# A nanobody against a Moraxella HMA domain

The target was an HMA domain-containing protein from Moraxella: MSVKTLVFGIDGMTCNACVNGVTKAIMAVDGVVSCEVSLDDALATVGFDDELTNELALKQAVADAGYEVD

The starting binder was a nanobody: QVKLQESGGGLVQPGGSLRLSCASSVPTIRFKFMGWYRQAPGKQRELVAGIYRSGTILYADSVKGRFTISRDDAKNTVFLQMNSLTTEDTAVYYCNAVRLDDDSVDFYWGQGTQVTVSS

Folding the sequences together gives this model.
């Protein structure tokens, strides 16, 4: 397992329900091992196995859930 | 209330084997992910092995070829078979599970089981 860390911005999060929605979308991707979403910083920090997933898949999962990725 | 209970830890000599079990109070098919973490004294907790509901498995590089994770959903239990143990494997081993609900992501942890590899 080769764990990488991705940090990226998310527009449009205004409450904890949005944080939960983003977290759920990311954690649904196989290969994700950790996810922290900051409402105050408008950022997601994701640990993942780069043999199982990648940056594009993670950002697409957030976009598919209805949130705007920076 | 979801409860995870580890068992199977103990004292073993180098080169020996142990099998850890993690019994869940709810059906294991409800979890997106189940896995094993370990923490040695003075070190950060690290992921050792995990199994996704899809059947996808991951291992830390330090345990590949020596440890095997498996899941038995009829018994609501996840196992970690640990072979060829060394003193570097000495740690508290924690069972972890992740459940995705409509409005939340829930993380569950067992209380840990000690594995000690010593002559």
């Amino acid at each position: 397992m080769s764990v990488k860390t991705l940090v990226f911005g998310i527009d449009g999060m205004t409450c904890n329900a949005c944080v939960n929605g983003v977290t759920k979308a990311i954690m649904a991707v196989d290969g994700v091992v950790s996810c922290e979403v900051s409402l105050d910083d408008a950022l997601a920090t994701v640990g993942f196995d780069d043999e199982l997933t990648n940056e594009l898949a993670l950002k697409q999962a957030v976009a598919d859930a209805g949130y705007e990725v920076d | 209330q979801v409860k995870l209970q580890e068992s199977g830890g103990g004292l073993v000599q180098p080169g020996g084997s142990l099998r850890l079990s993690c019994a869940s109070s709810v059906p294991t098919i409800r979890f997106k992910f189940m896995g094993w973490y370990r923490q040695a004294p003075g070190k950060q907790r690290e992921l050792v092995a995990g199994i996704y509901r899809s059947g996808t498995i991951l291992y830390a590089d330090s345990v590949k070829g020596r440890f095997t994770i498996s899941r038995d959903d009829a018994k609501n239990t996840v196992f970690l078979q640990m072979n060829s143990l060394t003193t570097e494997d000495t740690a508290v081993y924690y069972c972890n599970a992740v459940r995705l609900d409509d409005d939340s992501v829930d993380f569950y942890w067992g209380q840990g089981t000690q594995v000690t590899v010593s002559s």

Residues are numbered sequentially along each chain, without an antibody numbering scheme. All structures and binding effects described here were computed, and none was measured.

The site had two parts. A target helix carrying N20, T23, K24, M27 and A28 faced the binder's CDR3 loop. The adjoining target stretch from D30 to V33, together with M1 and L52, faced CDR2 and nearby framework residues. CDR1 reached the junction between them.

## The helix face and the CDR2 flank

The first candidate, L100→N + F107→I, changed two CDR3 residues that rested on target M27, with L100 also covering target A28. Binding was predicted to be far worse, and no reliable pose emerged. A polar amide and a smaller hydrophobe may have covered this nonpolar patch poorly.

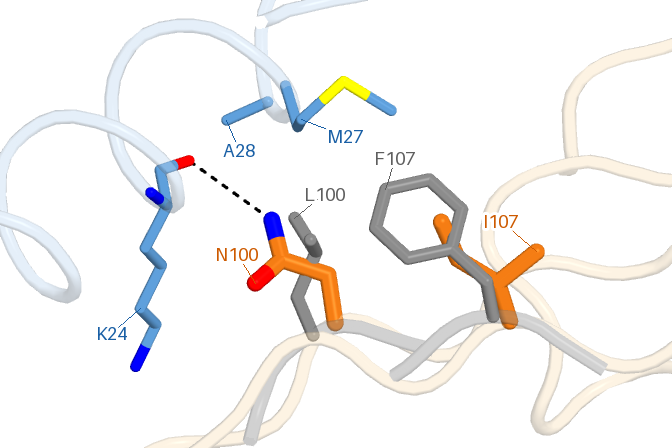
L100→N + F107→I beside target K24, M27 and A28, with old side chains gray, new ones orange and target residues blue. Only one of the repeated predictions is pictured each time, with dashes for its possible hydrogen bonds; only those that persist from model to model count as bonds in the text.

In L58→I + V105→L, the original leucine lay against target M1 and L52, and the valine against target T23, K24 and M27. Predicted binding got much worse, and the binder's placement became uncertain. Both changes kept nonpolar character, which suggested a problem of shape.

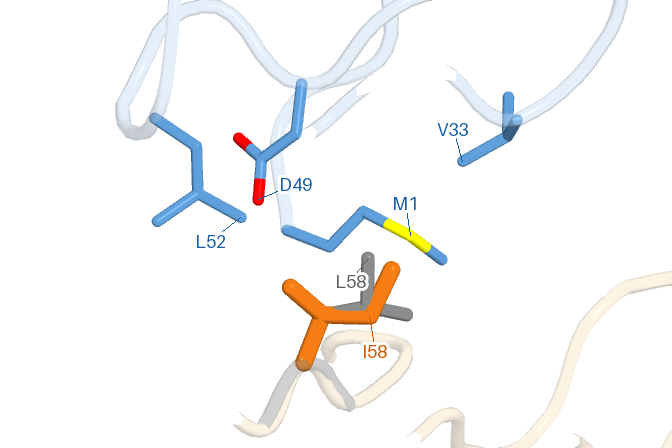
L58→I laid onto the earlier pose, near target M1, V33, D49 and L52.

L100→I + F107→M again replaced the pair over target M27. With these changes in place, modelled binding fell steeply, leaving no dependable pose. Hydrophobicity alone apparently did not satisfy this patch.

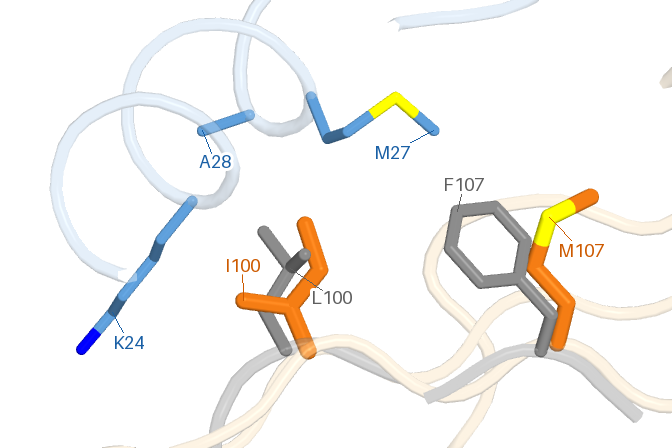
L100→I + F107→M beside target K24, M27 and A28.

L58→Y + L100→I altered one leucine on target M1 and L52 and another on target M27 and A28. The expected strength of binding shrank greatly, and the complex could not be modelled with confidence. Either the bulky ring or isoleucine's branching near the backbone could have spoiled the fit.

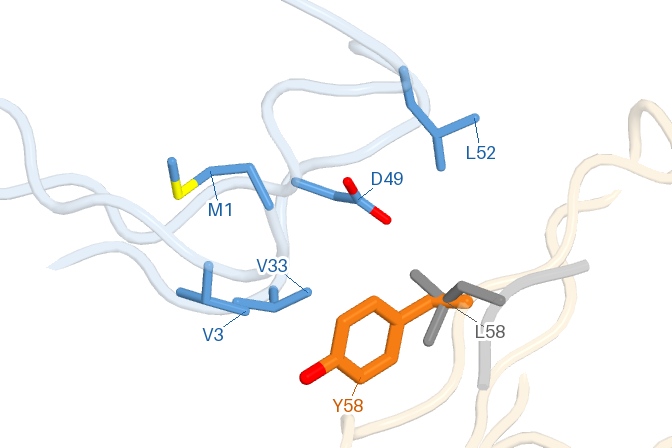
L58→Y among target M1, V3, V33, D49 and L52.

S54→P + F107→Y replaced a serine hydrogen-bonded to target D30 and the phenylalanine on target M27. This candidate was predicted to bind better than the start and became the best design so far. P54 only grazed target D30, and Y107 brushed target T23, M27 and C35, while binder T56 gained packing against D30. These light contacts did not clearly explain the gain.

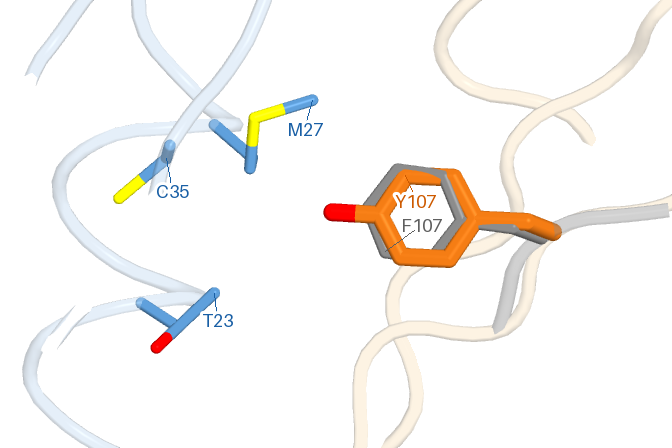
F107→Y beside target T23, M27 and C35.

## Around target A28 and D30

In T56→V + R99→E, the threonine hydrogen-bonded to target D30 and lay against it and target L52, while the arginine had no lasting contact. Predicted binding stayed about where it was, and neither change was kept. V56 retained the packing without the hydrogen bond. New contacts elsewhere, including a salt bridge from binder R53 to target D30, may have compensated.

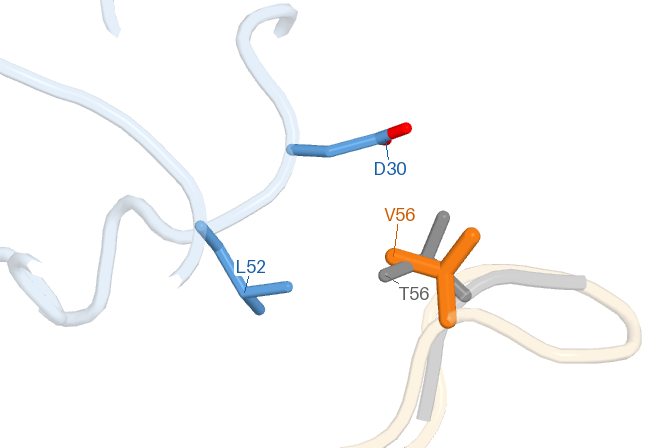
T56→V beside target D30 and L52.

R30→S + K32→Q changed CDR1, where R30 had no regular partner. K32 formed a salt bridge with target D30, lay against target A28 and hydrogen-bonded to its backbone. With both changes in place, computed binding rose, and they were carried forward. Q32 kept the A28 contacts and hydrogen-bonded to D30, while S30 remained unengaged. A neutral amide seemed sufficient here, although either change could have supplied the gain.

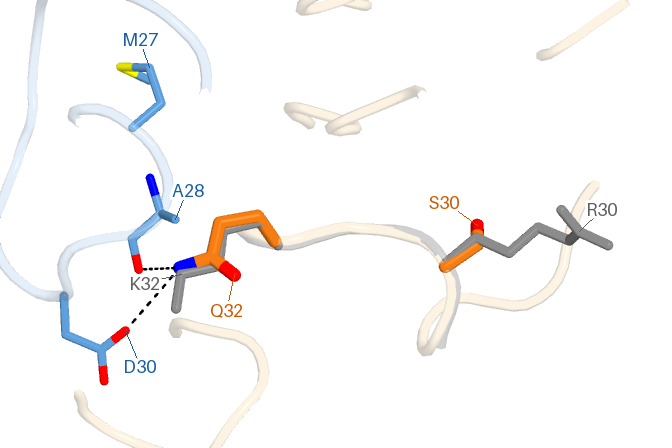
R30→S + K32→Q with target M27, A28 and D30.

Q32→R + Y107→S replaced that glutamine and the tyrosine skimming target T23, M27 and C35. The predicted strength of binding shrank sharply, with no trustworthy pose. Arginine may have crowded the junction, or serine left target M27 uncovered.

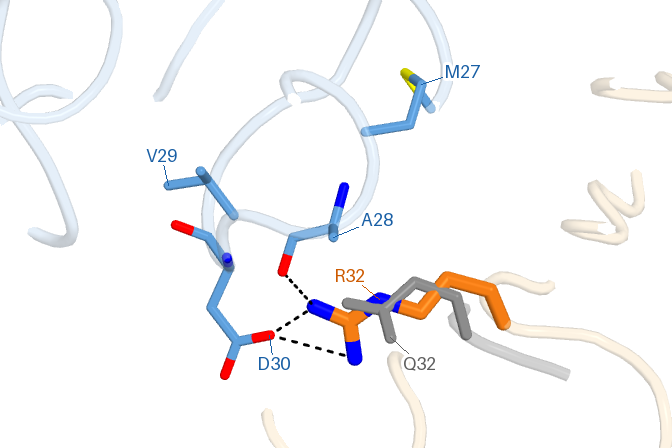
Q32→R near target M27, A28, V29 and D30.

Q32→H + Y59→I changed the same glutamine and a tyrosine whose backbone bonded to that of target M1. The binder was predicted to bind worse. I59 kept the backbone bond, which needs no particular side chain. H32 still touched target A28 but hydrogen-bonded to the backbone of target M27 instead of to A28 and D30, and binder V98 lost its M27 contact. This rearrangement was a plausible cause.

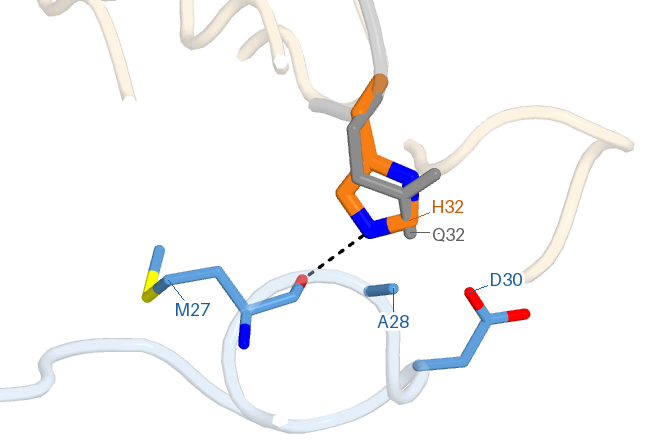
Q32→H beside target M27, A28 and D30.

In Q32→L + D102→E, the glutamine bridged target A28 and D30, while the aspartate lightly touched target K24. Modelled binding got far worse, and no pose was convincing. Leucine's side chain cannot make hydrogen bonds, though its effect was not separated from that of the longer acid.

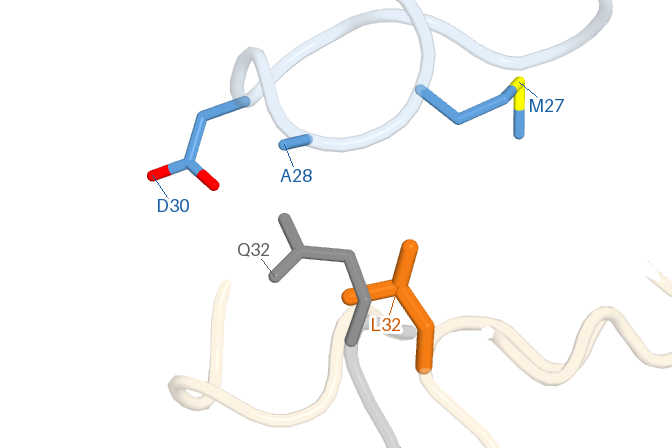
Q32→L near target M27, A28 and D30.

## The target's G31 loop and the rim

Y52→I + I57→Y replaced a tyrosine that lay on target D30 and G31 and hydrogen-bonded to the target backbone at G31 and V32, plus an isoleucine grazing target L52. With this pair in place, predicted binding fell heavily, and the pose was uncertain. Losing the tyrosine's flat ring and hydrogen bonds probably contributed.

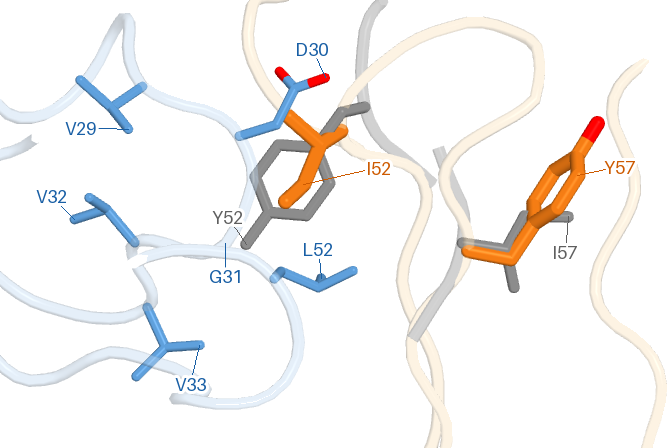
Y52→I + I57→Y laid onto the earlier pose, with target V29 to V33 and L52.

Y52→S + D101→N changed that tyrosine and an aspartate whose backbone bonded to target K24. The computed strength of binding shrank drastically, again without a reliable pose. Asparagine could in principle keep a backbone bond, so serine's short reach was the likelier cause.

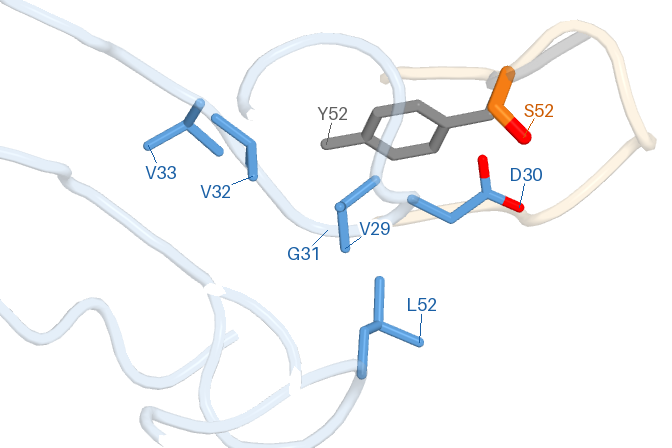
Y52→S laid onto the earlier pose, with target V29 to V33 and L52.

I57→V + S104→H involved residues that only brushed target L52 and N20, respectively. The binder was predicted to bind far worse. V57 made no steady contact and H104 still just reached N20, small differences that did not explain so large a loss.

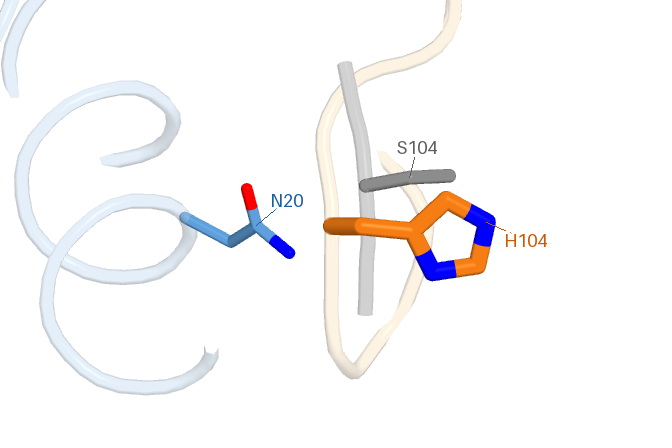
S104→H beside target N20.

Y52→W + S104→R replaced the tyrosine on the target's G31 loop and the serine near target N20. Expected binding got much worse, with no well-defined pose. Tryptophan may not have matched tyrosine's hydrogen-bonding geometry, or position 104 may have tolerated larger residues poorly.

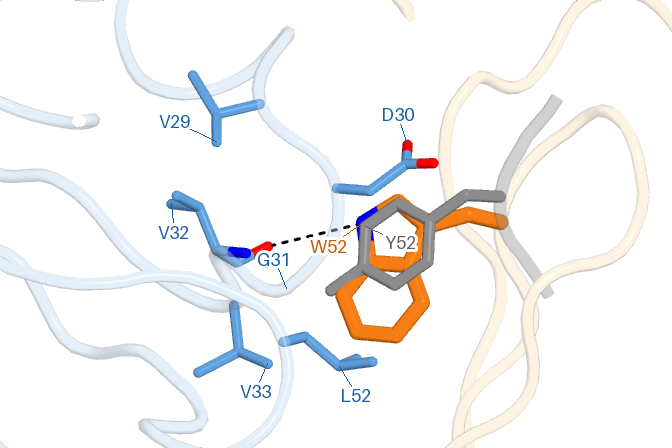
Y52→W with target V29 to V33 and L52.

## Packing on the helix and on target M1

In P54→S + L100→F, the proline by now rested on target D30, and the leucine on target K24, M27 and A28. With these changes in place, predicted binding rose, giving a new best design so far. S54 regained its hydrogen bond to D30, F100 covered the same helix residues, and binder Y107 settled onto M27, although binder Q32 lost its contacts with A28 and D30. The broader ring, the restored bond or both could have helped.

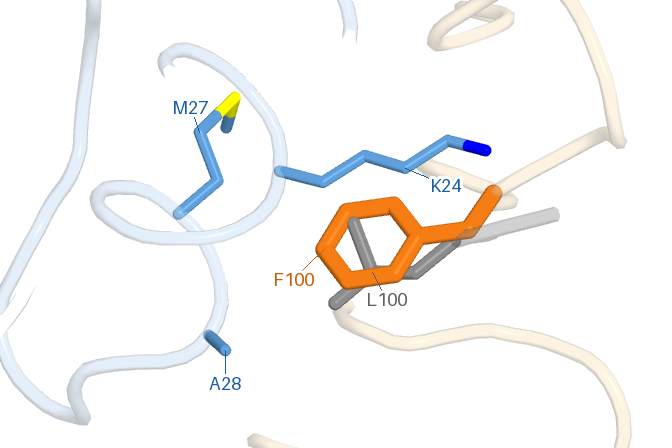
L100→F against target K24, M27 and A28.

D102→N + V105→A changed an aspartate whose backbone now bonded to target K24 and a valine seated on target T23. The modelled strength of binding shrank greatly. N102 kept the bond and binder V98 regained contact with target M27, but A105 only skimmed T23 and K24. Lost packing at 105 was the likelier cause.

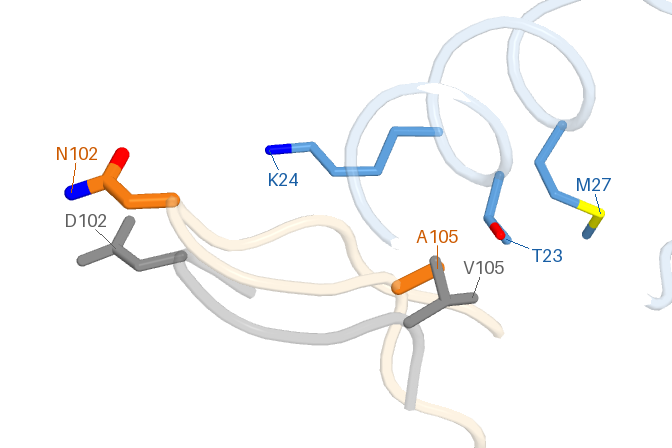
D102→N + V105→A beside target T23, K24 and M27.

M34→E + L58→I replaced a methionine with no persistent contact and the leucine on target M1 and L52. The binder was predicted to bind about equally well, and the changes were not kept. I58 held both contacts, and binder V98 touched target M27 again. This tolerance hinted that V105→L had caused the earlier loss alongside L58→I, although the surrounding sequence differed.

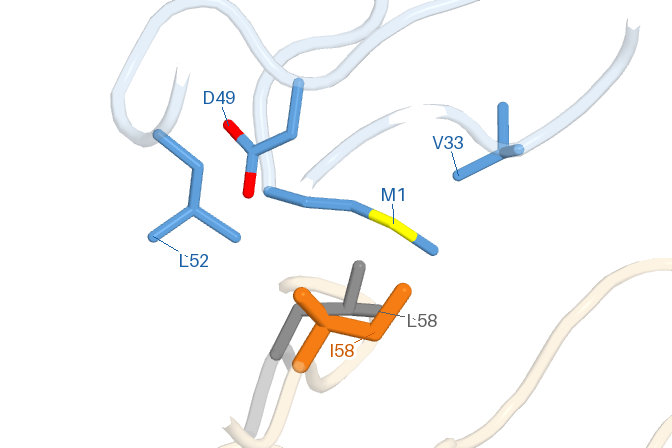
L58→I among target M1, V33, D49 and L52.

## The whole interface

The best design overall carried R30→S + K32→Q + L100→F + F107→Y and was predicted to bind far better than the start, with a confidently modelled interface.

Its sequence was: QVKLQESGGGLVQPGGSLRLSCASSVPTISFQFMGWYRQAPGKQRELVAGIYRSGTILYADSVKGRFTISRDDAKNTVFLQMNSLTTEDTAVYYCNAVRFDDDSVDYYWGQGTQVTVSS

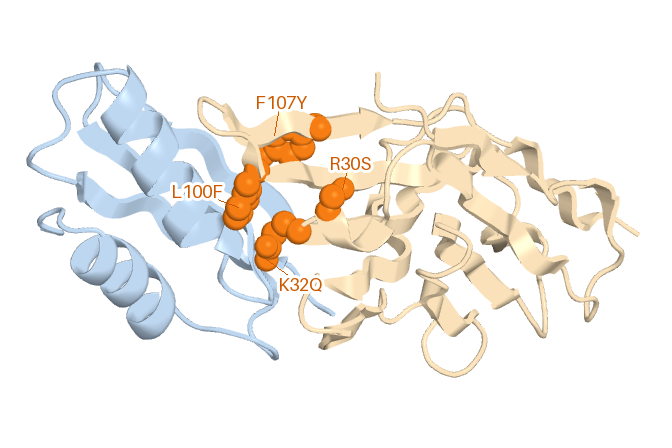
The final complex, with the target pale blue, the binder pale orange and side chains that differ from the start as orange spheres.

On the target helix, the predictions favored aromatic binder residues at 100 and 107 over target M27, and valine at 105 against target T23. The binder backbone from 101 to 103 supplied hydrogen bonds to target K24 and N20.

Across the target loops, they favored binder Y52 on the G31 backbone and small hydroxyl residues at 54 and 56 beside target D30, though proline at 54 and valine at 56 were tolerated. An aliphatic residue at binder 58 covered target M1 and L52. Binder L47, D61 and the backbone of Y59 also held M1, and binder K64 paired with target E51. Glutamine was the favored residue at binder 32, although its contacts did not persist.

The predictions disfavored candidates that replaced binder Y52, removed the ring at 107, put asparagine or isoleucine at 100, resized V105, altered I57 or S104, or put arginine, histidine or leucine at 32. Because every change was tried with a partner, each of these single-position preferences remained an inference.